The target is a DUF695 domain-containing protein from Massilia eburnea.

Target sequence: MLSYLTAQLKYQDMPLALRVRPYAEDDEIWQRLPHLVTLTHTLEEVLSDGMPMPDYNDTLFEFDGDVHDAVLADGEVFLVETFNGRRTYYACVSSTARAEKALQGLISRYATHDLQMGGKRNHAQKFYQRYRQDFKWPIAGDT

Starting nanobody binder, numbered sequentially along the chain: QVQLQESGGGLVQPGGSLRLSCAASGTFIYLRSMGWYRQAPGKERELVASIAALGKTNYAESVEGRFTISRDNVKNTLYLQMNSLKPEDTAMYYCRDEHWESWGQGTQVTVSS

In silico complex, binder last:
């Protein structure tokens, strides 16, 4: 059973928070979920270092769960990146069309959030592997 | 969609300086490995300078000591400072996001007397 690893580190003297699903080196998930989709939340209430204010961040727990749930029909979130006043969810999915439709529904429900979608077909594995190499998190099974 | 837009190219005399910019949208260039490439007519596109996600920089031997890659997290912009320009630096210059494998459209640099 895979779970998220969490890390907080410094990047250019500012805090960076990561939540990541580690996959095995030869994991077959990329055959099922080859497409990358993203959702970026420009945070409304941030500290001077770009991290969300604590009380405001507590109000985001339901939204965070809803993002994961919106993707689950077609894939999974593999990286959540909080840095410089933004939180970005990165997901691998089987259908960009269905995932984008689900995320658009979420954007409509949370009209007070500043949300933007992105993505690239057939790019989830390459993005994950490059990000893992650059930030050197472990493969699944190392812990 | 990830989009990269280069600017700052132009005509300059040998020994001159230019500063290229690459403005990003649809992604953030911080936390990314980024590169500047160039392509002269009839030649293959070559890496000129790179900056790793964690900040380590590398340069082609032909430009080391003259060019500097940097980024501005606030403006979401990658830069290439080019000093002591030579005619052989004449090329179309491209920025690239190495995570997204995305290219800009390019900006022309021409060094001639």

All structures and binding effects described here are computed predictions rather than measurements.

## Glutamine at 100

Q: The binder's Trp100, in CDR3, rests against the target's Leu36, Thr38, Gly119, Lys120 and Phe127. What does W100Q do?

A: The variant ranks far worse than the starting design and cannot be placed reliably on the target. Polar glutamine probably suits this largely nonpolar patch poorly.

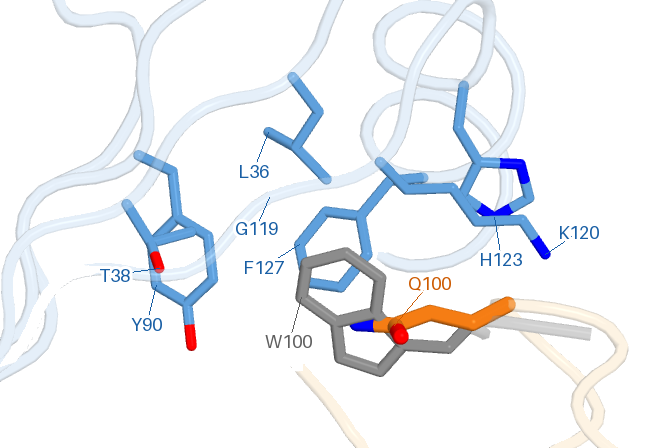
W100Q laid onto the earlier pose near Leu36 and Phe127, with the old side chain gray, the new one orange and target residues blue. In every panel, a dashed line is a polar contact in that particular model; the text goes by what most predictions agree on, which may be fewer bonds.

## Positions 33 and 100

Q: In CDR1, Ser33 hydrogen-bonds to the target's Arg130 and Asp134. How does S33E+W100H fare, replacing both it and Trp100?

A: It ranks far worse, with no dependable binding arrangement. Glutamate might repel Asp134, and histidine is more polar than tryptophan, but their effects cannot be separated.

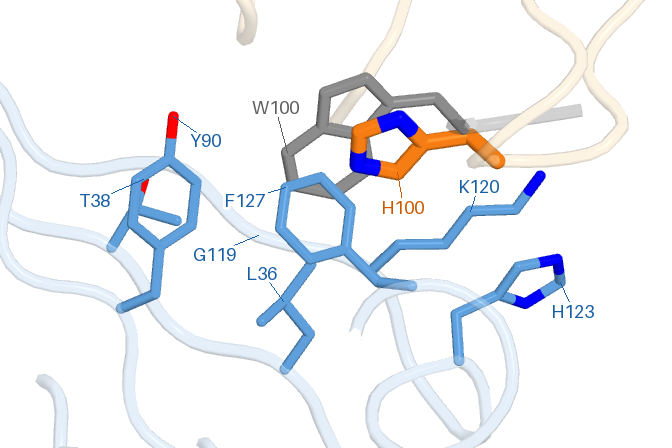
W100H beside target Leu36, Thr38 and Phe127.

## Glutamine at 33

Q: What if Ser33, the partner of target Arg130 and Asp134, changes alone through S33Q?

A: The ranking is about the same, and Ser33 stays. Glutamine only grazes Arg130, suggesting that serine's hydrogen bonds contribute little.

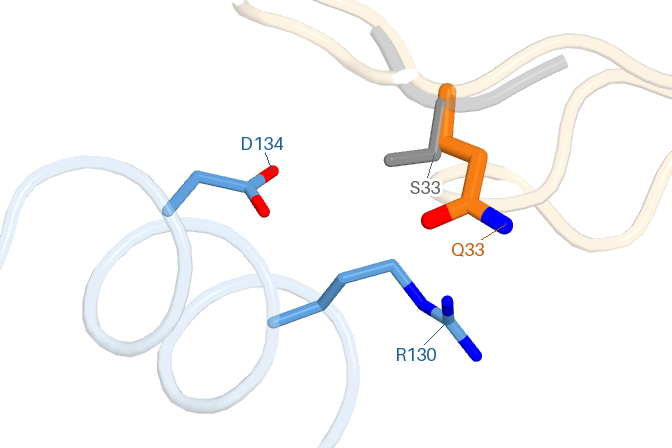
S33Q with target Arg130 and Asp134.

## Tyrosine at 99

Q: His99 in CDR3 lies against the target's Phe127, Arg130 and Tyr131 and hydrogen-bonds to Asp134. What comes of H99Y?

A: This variant ranks better and becomes the best design so far. Tyrosine keeps those contacts and also presses against Asp134. Its larger ring probably covers this helix more fully.

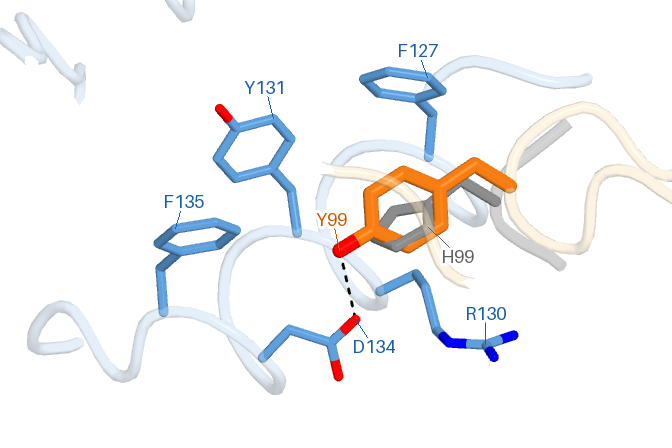
H99Y among target Phe127, Arg130, Tyr131 and Asp134.

## Lysine at 53

Q: Ala53 in CDR2 sits against the target's Asp134 and Phe135, its backbone bonded to Tyr11. How does A53K compare?

A: It ranks far worse, and its position on the target is uncertain. Despite the nearby negative charge, there is probably too little room for lysine.

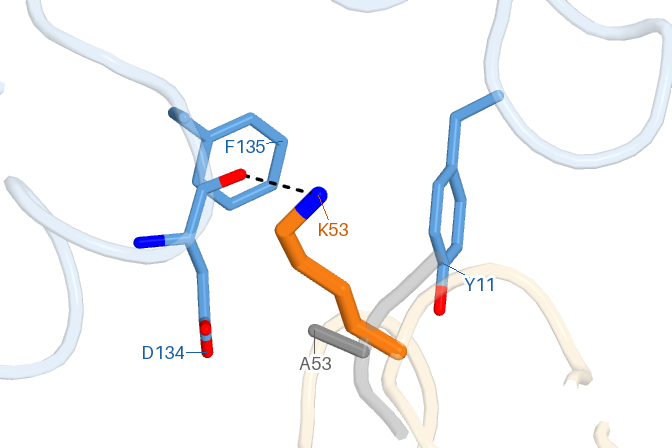
A53K near target Tyr11, Asp134 and Phe135.

## Positions 30 and 100

Q: Tyr30 in CDR1 touches the target's Tyr11, Phe83 and Asn84, while Trp100 bonds to Lys120 through its backbone. What follows from Y30F+W100P?

A: The pair ranks far worse and yields no trustworthy complex. Proline lacks both tryptophan's broad ring and a backbone NH, making it the likelier cause, though neither replacement is isolated.

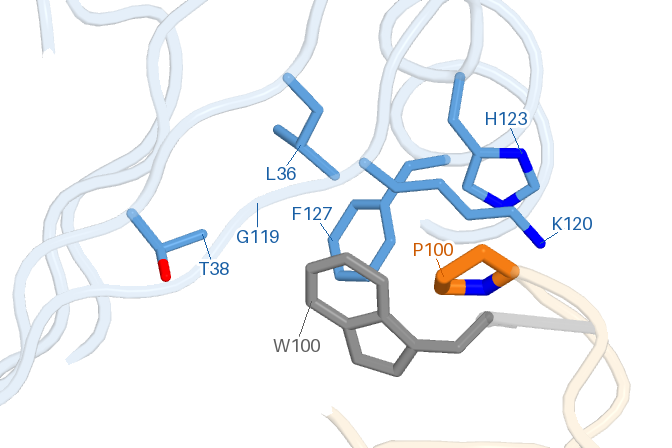
W100P laid onto the earlier pose near target Leu36, Lys120 and Phe127.

## Glutamine at 28

Q: Phe28 in CDR1 leans on the target's Arg86. What happens with F28Q?

A: The variant ranks better, so it is now the best design so far. Glutamine keeps that contact and hydrogen-bonds to the backbone of target Phe83, which phenylalanine's side chain cannot do. The loop's other contacts shift too, which may contribute: binder Tyr30 bonds to target Tyr11 and Gln12, while binder Leu31 loses its Tyr11 bond.

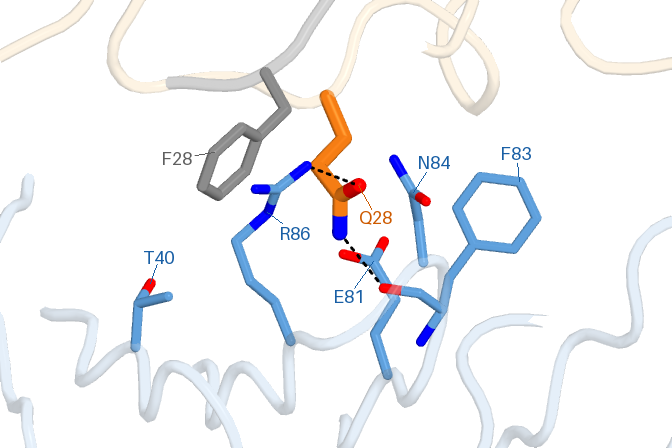
F28Q beside target Phe83 and Arg86.

## Positions 28 and 100

Q: Gln28 bonds to the target's Phe83 backbone, and Trp100 spans the patch from Leu36 to Phe127. Where does Q28F+W100F land?

A: It ranks worse than the best design so far. Phe28 touches target Thr40 and Arg86 but loses the bond, while Phe100 no longer reaches Thr38 or Gly119. Both losses may matter.

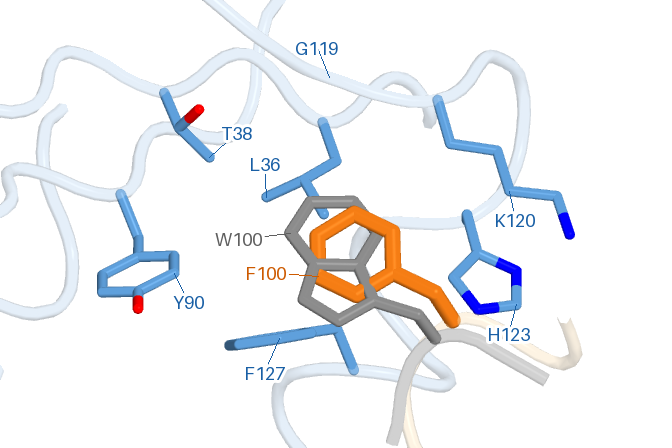
W100F near target Leu36, Thr38, Gly119 and Phe127.

## Phenylalanine at 100

Q: What about W100F alone, replacing the tryptophan that covers target Leu36, Thr38 and Phe127?

A: It ranks far worse. The smaller ring keeps Leu36, Gly119 and Phe127 but misses Thr38, and binder Gln28 loses its bond to target Phe83. Aromatic character alone seems insufficient, though the contacts do not explain why this drop exceeds the previous one.

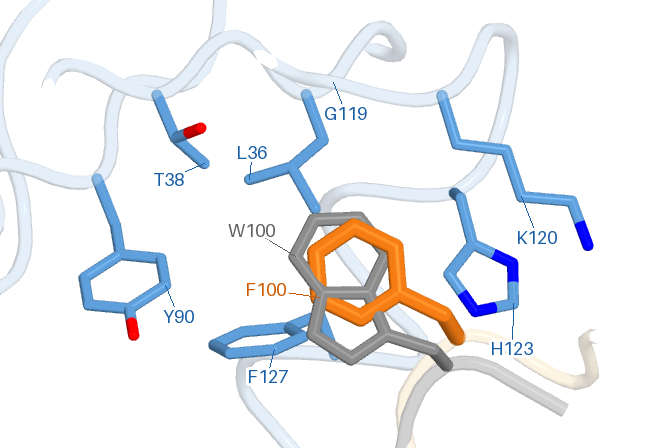
W100F with target Leu36, Thr38 and Phe127.

## Positions 30 and 98

Q: Tyr30 contacts the target's Tyr11, Gln12 and Phe83, while Glu98 in CDR3 just brushes Arg130. What is the effect of Y30R+E98D?

A: The variant ranks worse. Yet Arg30 adds hydrogen bonds to the backbone of Tyr11 and Gln12, and Asp98 forms a salt bridge with Arg130. The contacts leave the decline unexplained; polar groups may simply give up more hydration than their new bonds repay.

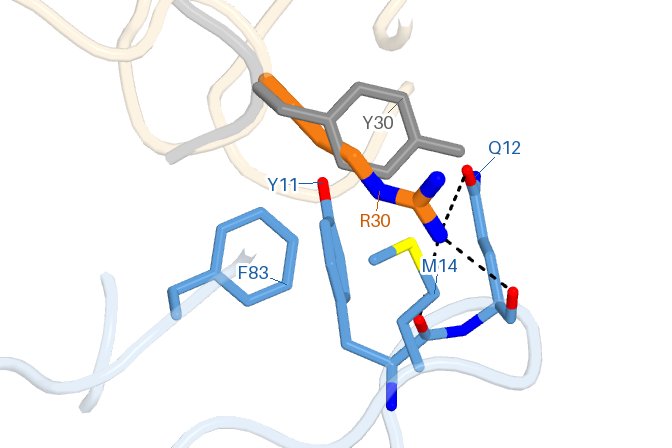
Y30R near target Tyr11, Gln12 and Phe83.

## Positions 99 and 100

Q: Tyr99 lines the target's helix from Phe127 to Asp134, and Trp100 covers the Leu36 patch. How does Y99L+W100M perform?

A: It ranks about level and is not carried forward. Leu99 keeps target Phe127 and Arg130, and Met100 keeps Leu36 and Phe127. Fewer contacts do not explain a tie, but flexible methionine may adapt where a rigid phenylalanine ring cannot.

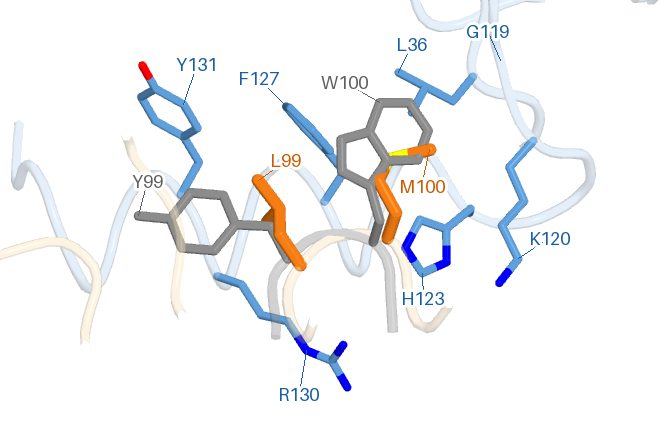
Y99L+W100M beside target Leu36, Phe127 and Arg130.

## Glutamine at 101

Q: Glu101 in CDR3 touches the target's His123 and forms a salt bridge with Lys126. What does E101Q change?

A: The design ranks worse. Neutral glutamine still touches His123, but the salt bridge is gone, which is the likely cost. Binder Tyr30 also loses contact with target Gln12.

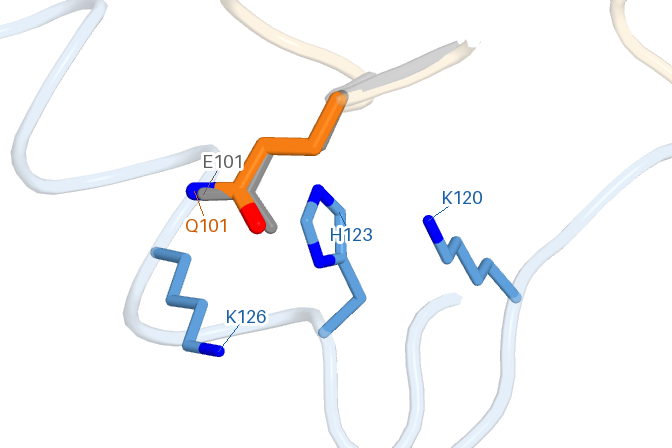
E101Q with target His123 and Lys126.

## Positions 32 and 54

Q: Arg32 in CDR1 forms a salt bridge with the target's Glu81 and bonds to Tyr90, while Leu54 in CDR2 touches Tyr11 and Phe135. How does R32I+L54I do?

A: It ranks far worse, and no reliable fit emerges. Isoleucine can make neither of arginine's bonds, a plausible cause, although the altered shape at 54 could also contribute.

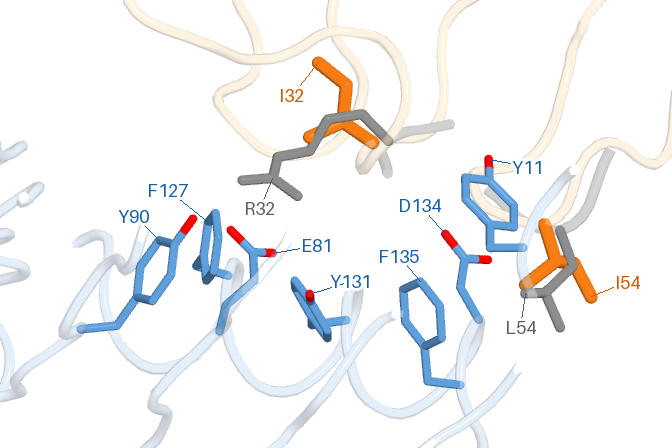
R32I+L54I near target Tyr11, Glu81, Tyr90 and Phe135.

## Aspartate at 101

Q: Glu101 pairs with the target's Lys126. What is the result of E101D?

A: The ranking hardly moves, and Glu101 stays. Aspartate retains the salt bridge, though binder Arg96 now lies near the like-charged Lys126. Together with E101Q, this suggests charge matters more than length.

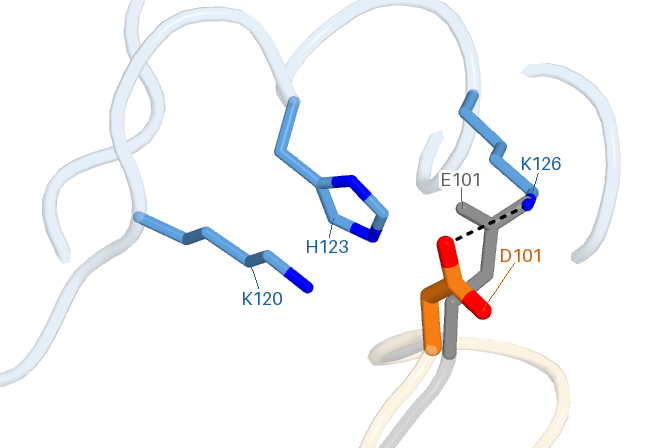
E101D beside target Lys120, His123 and Lys126.

## Positions 28 and 56

Q: Gln28 contacts the target's Phe83 and Arg86, whereas Lys56 in CDR2 has no lasting target contact. What does Q28F+K56D bring?

A: This pair ranks worse. Phe28 touches Arg86 without bonding to Phe83, and Asp56 has no steady partner. Undoing the earlier gain at 28 is the likely reason.

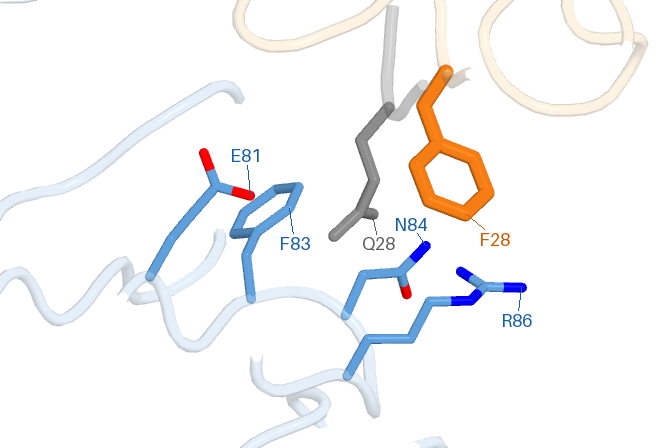
Q28F near target Phe83 and Arg86.

## Positions 30 and 56

Q: Tyr30 touches the target's Tyr11, Gln12 and Phe83, and Lys56 has no steady partner. How does Y30P+K56D compare?

A: It ranks better, and both replacements enter the best design so far. Pro30 keeps the backbone bond to Tyr11 and the Phe83 contact. The binder's framework residue Asn73 now bonds to target Gln12 and, along with Val74, to Asn84. Compact, rigid proline may let the framework approach, but Asp56, still without stable contacts, could help by shifting overall charge.

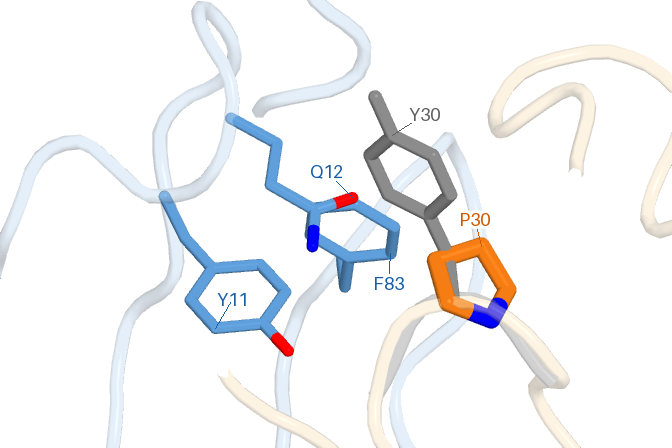
Y30P with target Tyr11, Gln12 and Phe83.

## Leucine at 28

Q: Gln28 now hydrogen-bonds to both the target's Arg86 and its Phe83 backbone. What happens with Q28L?

A: The variant ranks worse. Leucine touches Phe83 but makes neither bond. As with phenylalanine, a nonpolar side chain seems less suited to these polar groups.

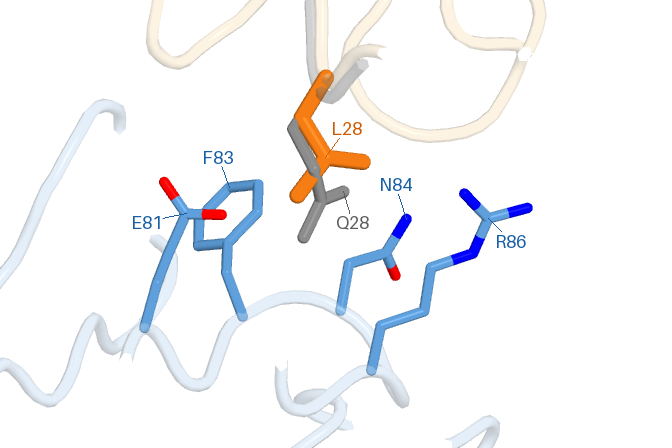
Q28L beside target Phe83 and Arg86.

## What the predictions favor

The best design overall carries F28Q+Y30P+K56D+H99Y. It ranks far better than the start, and its interface is predicted with confidence.

Final sequence: QVQLQESGGGLVQPGGSLRLSCAASGTQIPLRSMGWYRQAPGKERELVASIAALGDTNYAESVEGRFTISRDNVKNTLYLQMNSLKPEDTAMYYCRDEYWESWGQGTQVTVSS

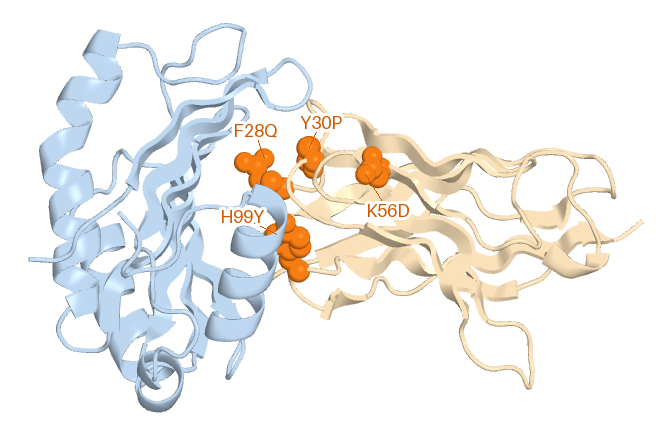
The final complex, with the target pale blue, the binder pale orange and side chains that differ from the start as orange spheres.

In CDR3, the predictions favor tryptophan at 100 over the target's Leu36, Thr38 and Phe127, tyrosine at 99 along the neighboring helix, and an acidic residue at 101 facing Lys126. Leucine at 99 with methionine at 100 is a comparable alternative.

In CDR1, they favor a hydrogen-bonding glutamine at 28 beside target Phe83 and Arg86, and proline at 30, tested only together with Asp56. Binder Leu31 and Leu54 supply nonpolar contact around target Tyr11, and Arg32 pairs with Glu81, though none of these is varied alone. Position 53 appears to need a small side chain, while 33 accepts serine or glutamine.

The predictions disfavor glutamine or phenylalanine at 100, lysine at 53, nonpolar residues at 28 and loss of the charge at 101. Histidine or proline at 100 and removal of Arg32 also look risky, on the evidence of paired replacements.